Engineer: A helical proline on our target, endolysin, lies against the CDR-H3 loop of an antibody Fv.

The target is MDLNKKLVATGFAGALAAAATFIGPEEGLELKPYQDIGKVWTVCYGHTGKDVIPNKYYTQAACDALFKSDLWVSMSGVLRHTQGVTLPEPVLVSFTSFVYNVGENKFKTSTARSLLVQGKFVEACHQLPRWKFAAGLDCSVRANGCHGVWSRRLREEAYCMTGATSK

The starting Fv is VH: QVQLVQSGSELKKPGASVKVSCKASGYWFWVSDINWVRQAPGQGLEWMGWITTWLDFPTYAQGFTGRFVFSLDTSVSTAYLQISSLKAEDTAVYYCAREKFPKKKADEPPYHNFVWGQGTTVTVSS VL: DIQMTQSPSTLSASVGDRVTITCRASQSTYPILAWYQQKPGKAPKLLIYKHGSAQSGVPSRFSGSGSGTEFTLTISSLQPDDFATYYCQQELFFQMTFGQGTKLEIK

This is the structural model for those sequences.
């Protein structure tokens, strides 16, 4: 009994480690708050919210603490909305990256979430490239200055597929 | 600037153990992975796996799930590779490598750029 | 797992030659590939990332190209300093996978 609970907890810790490695480079690190393309105050590893203080210099340690919290919030959001199905780790990590970027509310109401709950992991992975817009701009168009959003969706889809098709 | 400084060369007999250290300068905790890479004499680079520093969670490549143990001492910013029951085929240079983080999010995020340790030669006589 | 296969394993060439090293990936879903140079007794040095982007300070004679499953590193005019072993490396989202290496020997 306790061993099985420890194995589940260890498996979840592995997913958090993979998520940190996946998301960190995607977000990059900025110690000084800035506004993104949508005019949203952003700092550290893509941290946003009312707690962002413009003109404050953040320490590396403060950024790492925010990242740990944001990762946990994002992964918990995926798990909360996919109860009743066990996600392969690459699927869980890819959708954690998605939720980290676009927010839990958009995932909650997405076709991708519905497909995950049905166990249709391949189809769910293929939903990720549909999320190619930022501030009303199509990020698959390089001239719009947000191509990184598009390329991230493609990397999320690719990693997701390794889990969705693994046997 | 981040540097990785590894421990010195080791000469060991079969059956012994070795522990290679990889000390990071600068801030290394939280979002940092230490990769281990092996290179046997005259052979190519072989990824052994990685350890996530903020969770102390090792992941081993296929073929490295037995006698090889990754560990950390975060109080001295040091990662370790321990090899038990040494065999002649364990003779190699062992590298640690760590990903540089990008400065901030870009339209095309940079691919992983690694900082490498200088390597540690482990020689198992016989 | 994704496999990386380099060719040739050994290449002999003279100073001034144009040389090409090929790397094939077992899957086409990862278009991101790096090239490393390694000299004896030294750690690998990044030359090309994102299959075609040169790292800062890399001489212009080094270029990378390719897509899908096939990638090339080209040295347009070989110099004595280019004697080394070259590795392709797939940049997975968080894993390193290396080709077996190409030893470039000066004839």
């Amino acid at each position: 009994m306790d061993l099985n609970k420890k194995l589940v907890a260890t498996g979840f810790a592995g997913a958090l480690a993979a998520a940190a490695t996946f998301i960190g480079p995607e977000e990059g690190l900025e110690l000084k708050p800035y506004q993104d393309i949508g005019k949203v105050w952003t700092v550290c590893y893509g941290h946003t919210g009312k707690d962002v203080i413009p003109n404050k210099y953040y320490t590396q340690a403060a950024c790492d603490a925010l990242f740990k919290s944001d990762l946990w919030v994002s992964m918990s959001g995926v798990l909360r909305h996919t109860q009743g199905v066990t996600l392969p780790e690459p699927v869980l990590v890819s959708f954690t990256s998605f939720v980290y970027n676009v927010g839990e509310n958009k995932f909650k109401t997405s076709t991708a979430r519905s497909l995950l709950v049905q166990g249709k992991f391949v189809e769910a992975c293929h939903q990720l490239p549909r999320w190619k817009f930022a501030a009303g701009l199509d990020c698959s168009v390089r001239a719009n200055g947000c191509h990184g959003v598009w390329s991230r969706r493609l990397r999320e889809e690719a990693y997701c597929m390794t889990g969705a098709t693994s046997k | 600037q981040v540097q990785l400084v590894q421990s010195g060369s080791e000469l060991k007999k079969p059956g012994a153990s070795v522990k290679v250290s990889c000390k990071a300068s600068g801030y290394w905790f939280w979002v940092s992975d230490i990769n281990w890479v092996r290179q046997a004499p005259g052979q190519g680079l072989e990824w052994m796996g990685w350890i996530t520093t903020w969770l102390d969670f090792p992941t081993y490549a296929q073929g490295f799930t037995g006698r090889f143990v990754f560990s950390l001492d975060t109080s001295v910013s040091t990662a370790y590779l321990q090899i038990s029951s040494l065999k002649a085929e364990d003779t190699a240079v062992y590298y640690c490598a760590r990903e540089k983080f990008p400065k901030k999010k870009a339209d095309e995020p940079p691919y992983h750029n690694f900082v490498w340790g200088q390597g540690t030669t482990v020689t198992v006589s016989s | 797992d994704i496999q990386m296969t380099q060719s040739p394993s050994t290449l002999s060439a003279s100073v001034g030659d144009r040389v090409t090293i090929t790397c094939r990936a077992s899957q086409s879903t990862y278009p991101i590939l790096a090239w490393y140079q390694q000299k004896p007794g030294k750690a690998p040095k990044l030359l090309i990332y994102k299959h075609g982007s040169a790292q800062s300070g890399v001489p212009s004679r080094f270029s990378g190209s390719g897509s899908g499953t096939e990638f090339t590193l080209t040295i347009s005019s070989l110099q004595p300093d280019d004697f080394a072993t070259y590795y392709c490396q797939q940049e997975l989202f968080f894993q390193m996978t290396f080709g077996q290496g190409t030893k470039l020997e000066i004839k």

Analyst: Structures and binding changes here come from computed predictions, not measurements. HC and LC mark the binder's heavy and light chains, and unmarked residues are the target's. Numbering is sequential along each chain.

Engineer: Is binding lower or higher after HC L55->V, in CDR-H2?

Analyst: Neither; it is predicted to be essentially the same. The shorter valine keeps A17 but no longer reaches A13. The start remains the running best.

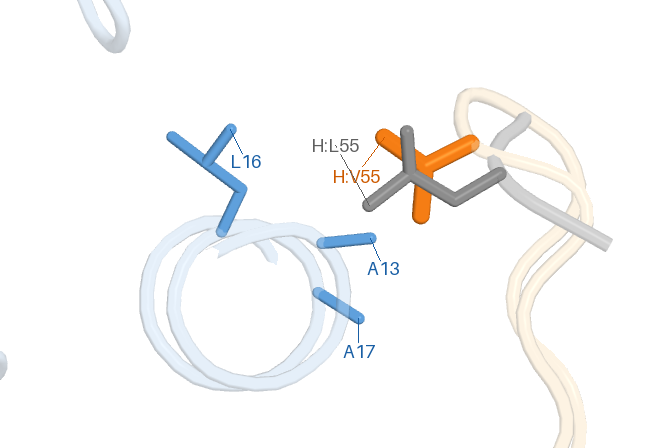
HC L55->V by A13, L16 and A17, with the old side chain gray, the new orange and the target blue. The close-ups each come from a single predicted structure, whose polar contacts are dashed; the text counts only contacts that most of the models share.

Engineer: What would you expect from HC W30->S + HC P109->L?

Analyst: Much stronger binding, probably, and both carry forward. In CDR-H1, tryptophan lies against D64 and K68, whereas serine grazes D64 and HC V31 takes up both contacts. In CDR-H3, leucine trades proline's E26 contact for a brush with R155. HC K105 loses its E27 salt bridge but also escapes the like charge of R152. Either substitution could be responsible.

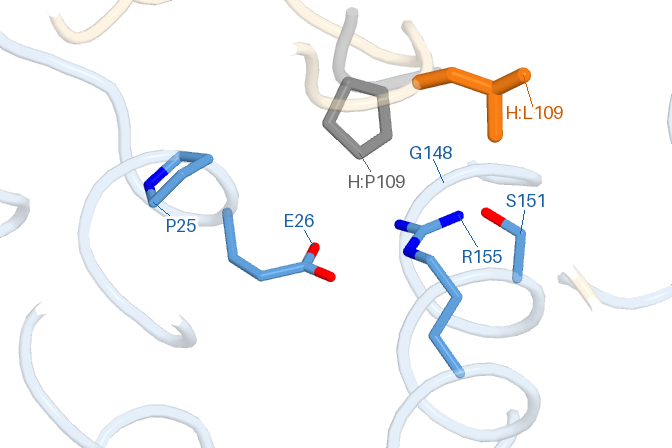
HC P109->L by P25, E26 and R155.

Engineer: What happens with HC S30->G + HC F101->L?

Analyst: Predicted binding stays about level, so neither is kept. Glycine skims D64 as serine does. Leucine, in CDR-H3, covers G24, P25 and Y45 like phenylalanine, suggesting that this patch accepts a hydrophobic side chain without a ring.

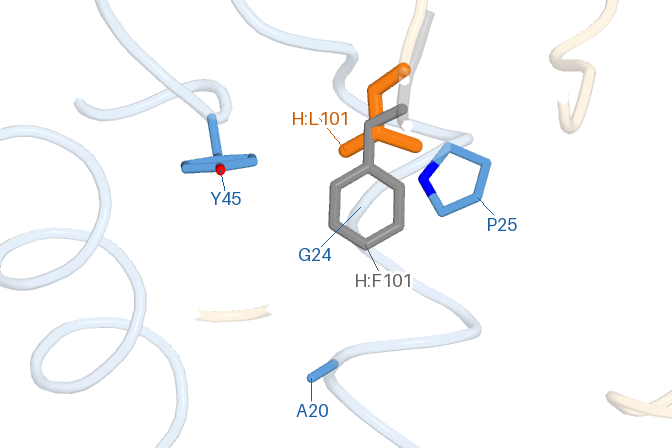
HC F101->L by G24, P25 and Y45.

Engineer: Is binding lower or higher after HC Y27->G + HC L55->A?

Analyst: Far lower in the prediction, with no reliable placement of the mutant. In the running best, the CDR-H1 tyrosine lies along Q60 and A61 and hydrogen-bonds to D64, while the leucine meets V8, A13 and L16. Trimming both plausibly removes too much packing.

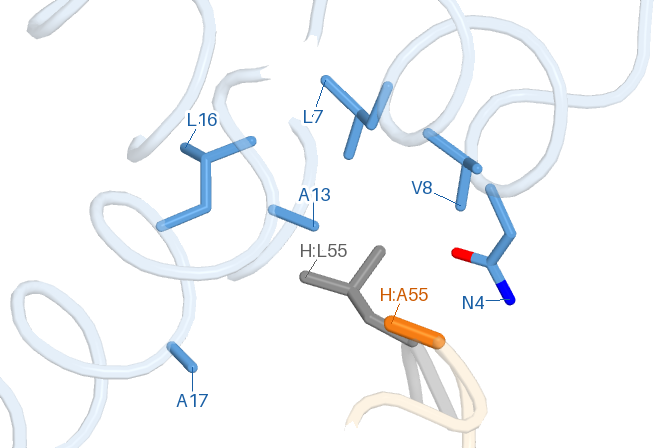
HC L55->A, overlaid on the earlier pose, by V8, A13 and L16.

Engineer: What would you expect from HC W50->S + HC L109->R?

Analyst: Expect much weaker binding. Serine gives up the CDR-H2 tryptophan's contact with A17. Arginine hydrogen-bonds to the E26 backbone but puts positive charge beside R155, which leucine merely brushes. HC Y27 also loses A61 and D64. Lost packing and repulsion may outweigh new salt bridges elsewhere in CDR-H3.

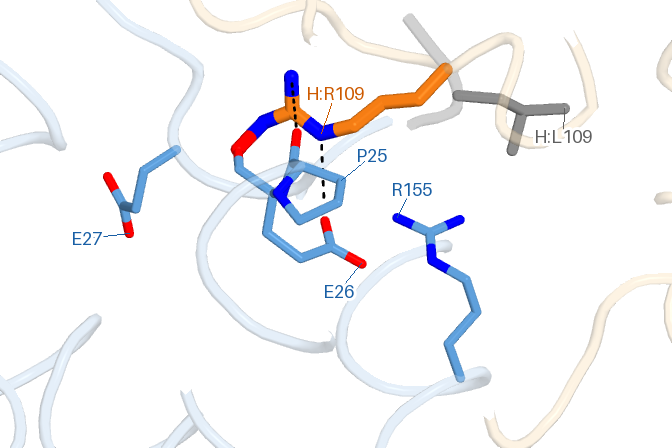
HC L109->R by E26 and R155.

Engineer: What happens with HC W54->M + LC F94->Y?

Analyst: Predicted binding drops sharply, and the mutant's pose is uncertain. The CDR-H2 tryptophan normally nestles among L7, L16, A20, K68 and L71, and the CDR-L3 phenylalanine against A18, T21, F22 and Y159. Methionine may fill its space poorly, or tyrosine's hydroxyl may not fit.

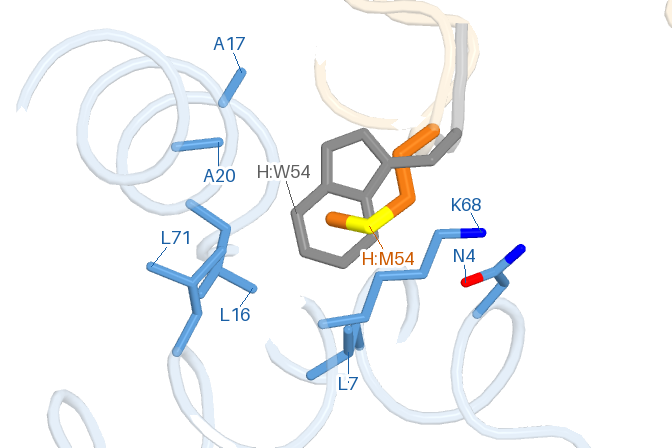
HC W54->M, overlaid on the earlier pose, by L7, A20, K68 and L71.

Engineer: Is binding lower or higher after HC K104->F + LC F94->W?

Analyst: Much lower, as modelled, with no dependable pose to explain it. The CDR-H3 lysine being replaced touches Y34 and pairs backbones with L29. Phenylalanine might disturb that loop, or tryptophan might crowd the patch around F22.

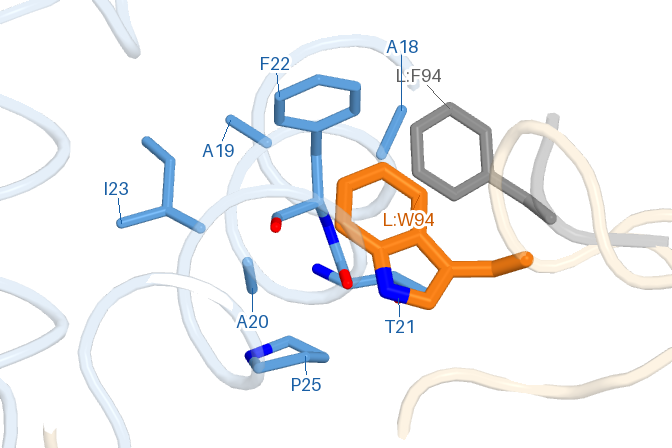
LC F94->W, overlaid on the earlier pose, by A18, T21 and F22.

Engineer: What would you expect from HC S30->G + HC F57->R?

Analyst: Expect far weaker binding, and no trustworthy pose. The CDR-H2 phenylalanine covers A13 and G14, which offer arginine no countercharge. Since the glycine near D64 is tolerated in an earlier pairing, arginine is the likelier cause, though it is not tested alone.

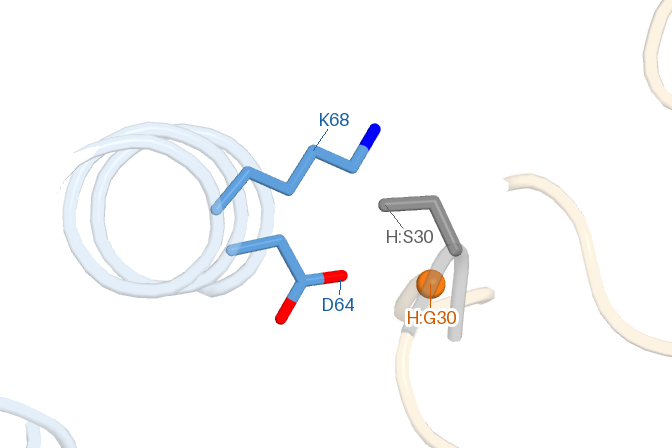
HC S30->G, overlaid on the earlier pose, by D64 and K68.

Engineer: What happens with HC F57->Y + HC P102->K?

Analyst: Predicted binding goes up, and both join the running best. Tyrosine keeps a ring over A13 and G14. Lysine, in CDR-H3, loses proline's contact with P25 but retains the backbone hydrogen bond to L29. HC K103 takes over another L29 backbone bond from HC K104 and reaches E30. That rearrangement may help, but neither substitution is isolated.

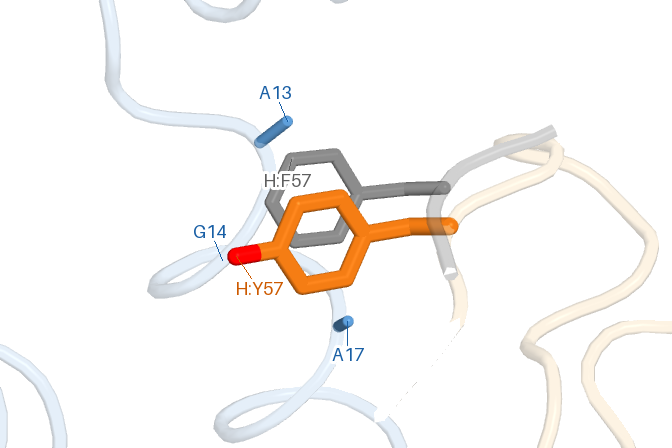
HC F57->Y by A13, G14 and A17.

Engineer: Is binding lower or higher after HC W54->L?

Analyst: Far lower, by prediction. Tryptophan spans N4, A20, K68 and L71, while leucine sits against D64, F67 and K68 in a shifted pose. HC V31 loses D64 and K68, and HC F101 loses Y45. The broad indole appears to hold the binder in register.

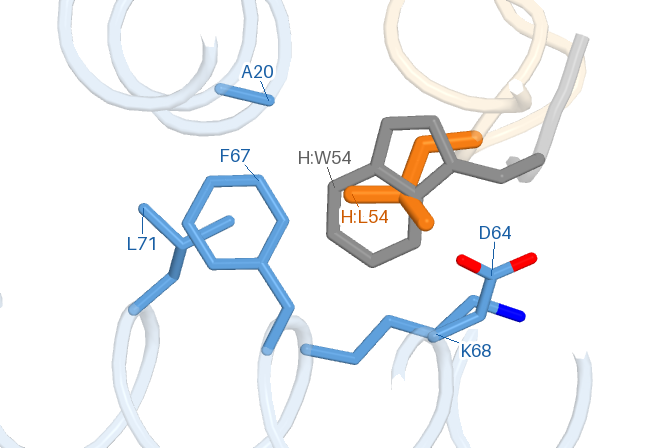
HC W54->L by D64, F67 and K68, with the old binder overlaid on the new pose.

Engineer: What would you expect from HC W54->L + HC K103->R?

Analyst: Expect much weaker binding. Leucine again moves to D64, F67 and K68. Arginine only skims G28 and L29, without lysine's E30 salt bridge or L29 backbone bond. Leucine alone produces a large drop, so arginine's share is unclear.

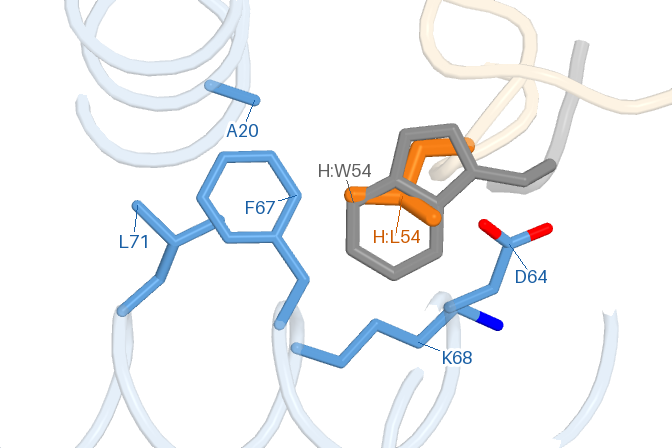
HC W54->L by A20, F67 and L71, with the old binder overlaid on the new pose.

Engineer: What happens with HC W54->Y + LC F94->H?

Analyst: Computed binding falls steeply. Tyrosine keeps A20, K68 and L71, exchanging N4 for L16, and histidine keeps T21, F22 and Y159 but loses A18. HC K102 and HC K103 also lose their bonds to L29. Smaller or more polar rings may suit these largely nonpolar patches less well.

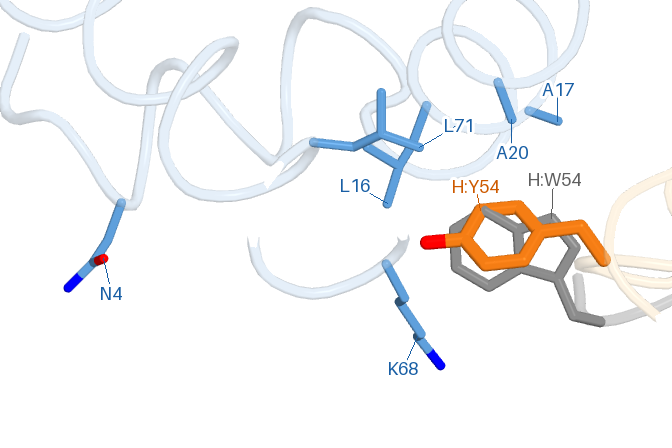
HC W54->Y by L16, A20, K68 and L71.

Engineer: Is binding lower or higher after HC D33->N, in CDR-H1?

Analyst: Higher, as predicted, and it carries forward. Both side chains hydrogen-bond to T21, but a neutral amide may be cheaper to bury than a carboxylate. Nearby, HC W54 trades N4 for L7, HC L55 regains A13, and HC W50 loses A17.

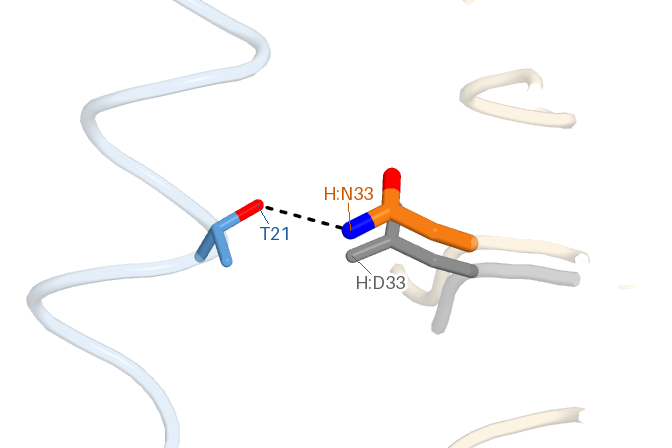
HC D33->N by T21.

Engineer: What would you expect from HC S32->D + HC P110->G?

Analyst: Expect weaker binding, so neither stays. Serine and aspartate alike make no stable target contact from CDR-H1. The CDR-H3 proline rests on P25, E26 and R155, whereas glycine just grazes P25. The backbone bonds from HC K102 and HC K103 to L29 also go, perhaps because the loop loosens.

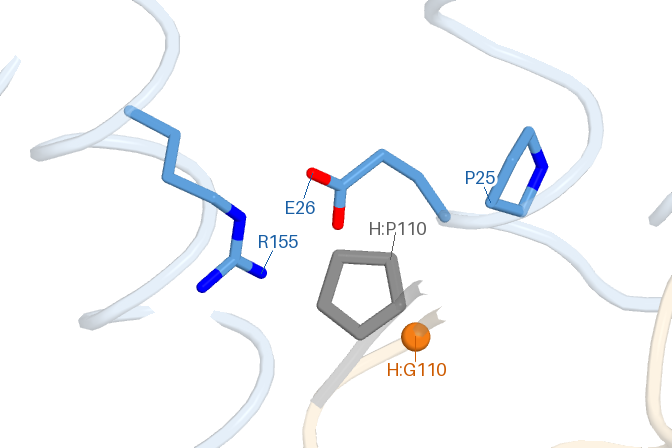
HC P110->G by P25, E26 and R155.

Engineer: Which design is best overall?

Analyst: The one with HC W30->S + HC D33->N + HC F57->Y + HC P102->K + HC P109->L. It is predicted to bind far better than the start, with a confidently modelled interface.

Its sequence is VH: QVQLVQSGSELKKPGASVKVSCKASGYWFSVSNINWVRQAPGQGLEWMGWITTWLDYPTYAQGFTGRFVFSLDTSVSTAYLQISSLKAEDTAVYYCAREKFKKKKADELPYHNFVWGQGTTVTVSS VL: DIQMTQSPSTLSASVGDRVTITCRASQSTYPILAWYQQKPGKAPKLLIYKHGSAQSGVPSRFSGSGSGTEFTLTISSLQPDDFATYYCQQELFFQMTFGQGTKLEIK

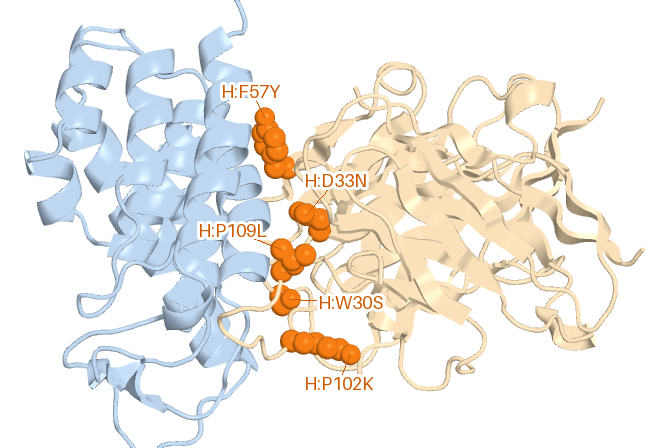
The final complex, with the target pale blue, the binder pale orange and side chains that differ from the start as orange spheres.

Engineer: What does this target want from a binder?

Analyst: The clearest predicted preferences are HC W54 against L7, A20, K68 and L71, and neutral HC N33 at T21. Paired substitutions suggest keeping HC Y27 near D64, an aromatic at HC 57 over A13 and G14, HC P110 on P25, and LC F94 against F22 and Y159. The predictions also favor a small residue at HC 30, hydrophobic side chains at HC 55 and HC 101, and CDR-H3 backbone pairing with L29. They argue against shrinking HC W54 and, less certainly, against shrinking HC W50, replacing LC F94, or putting arginine at HC 57 or HC 109.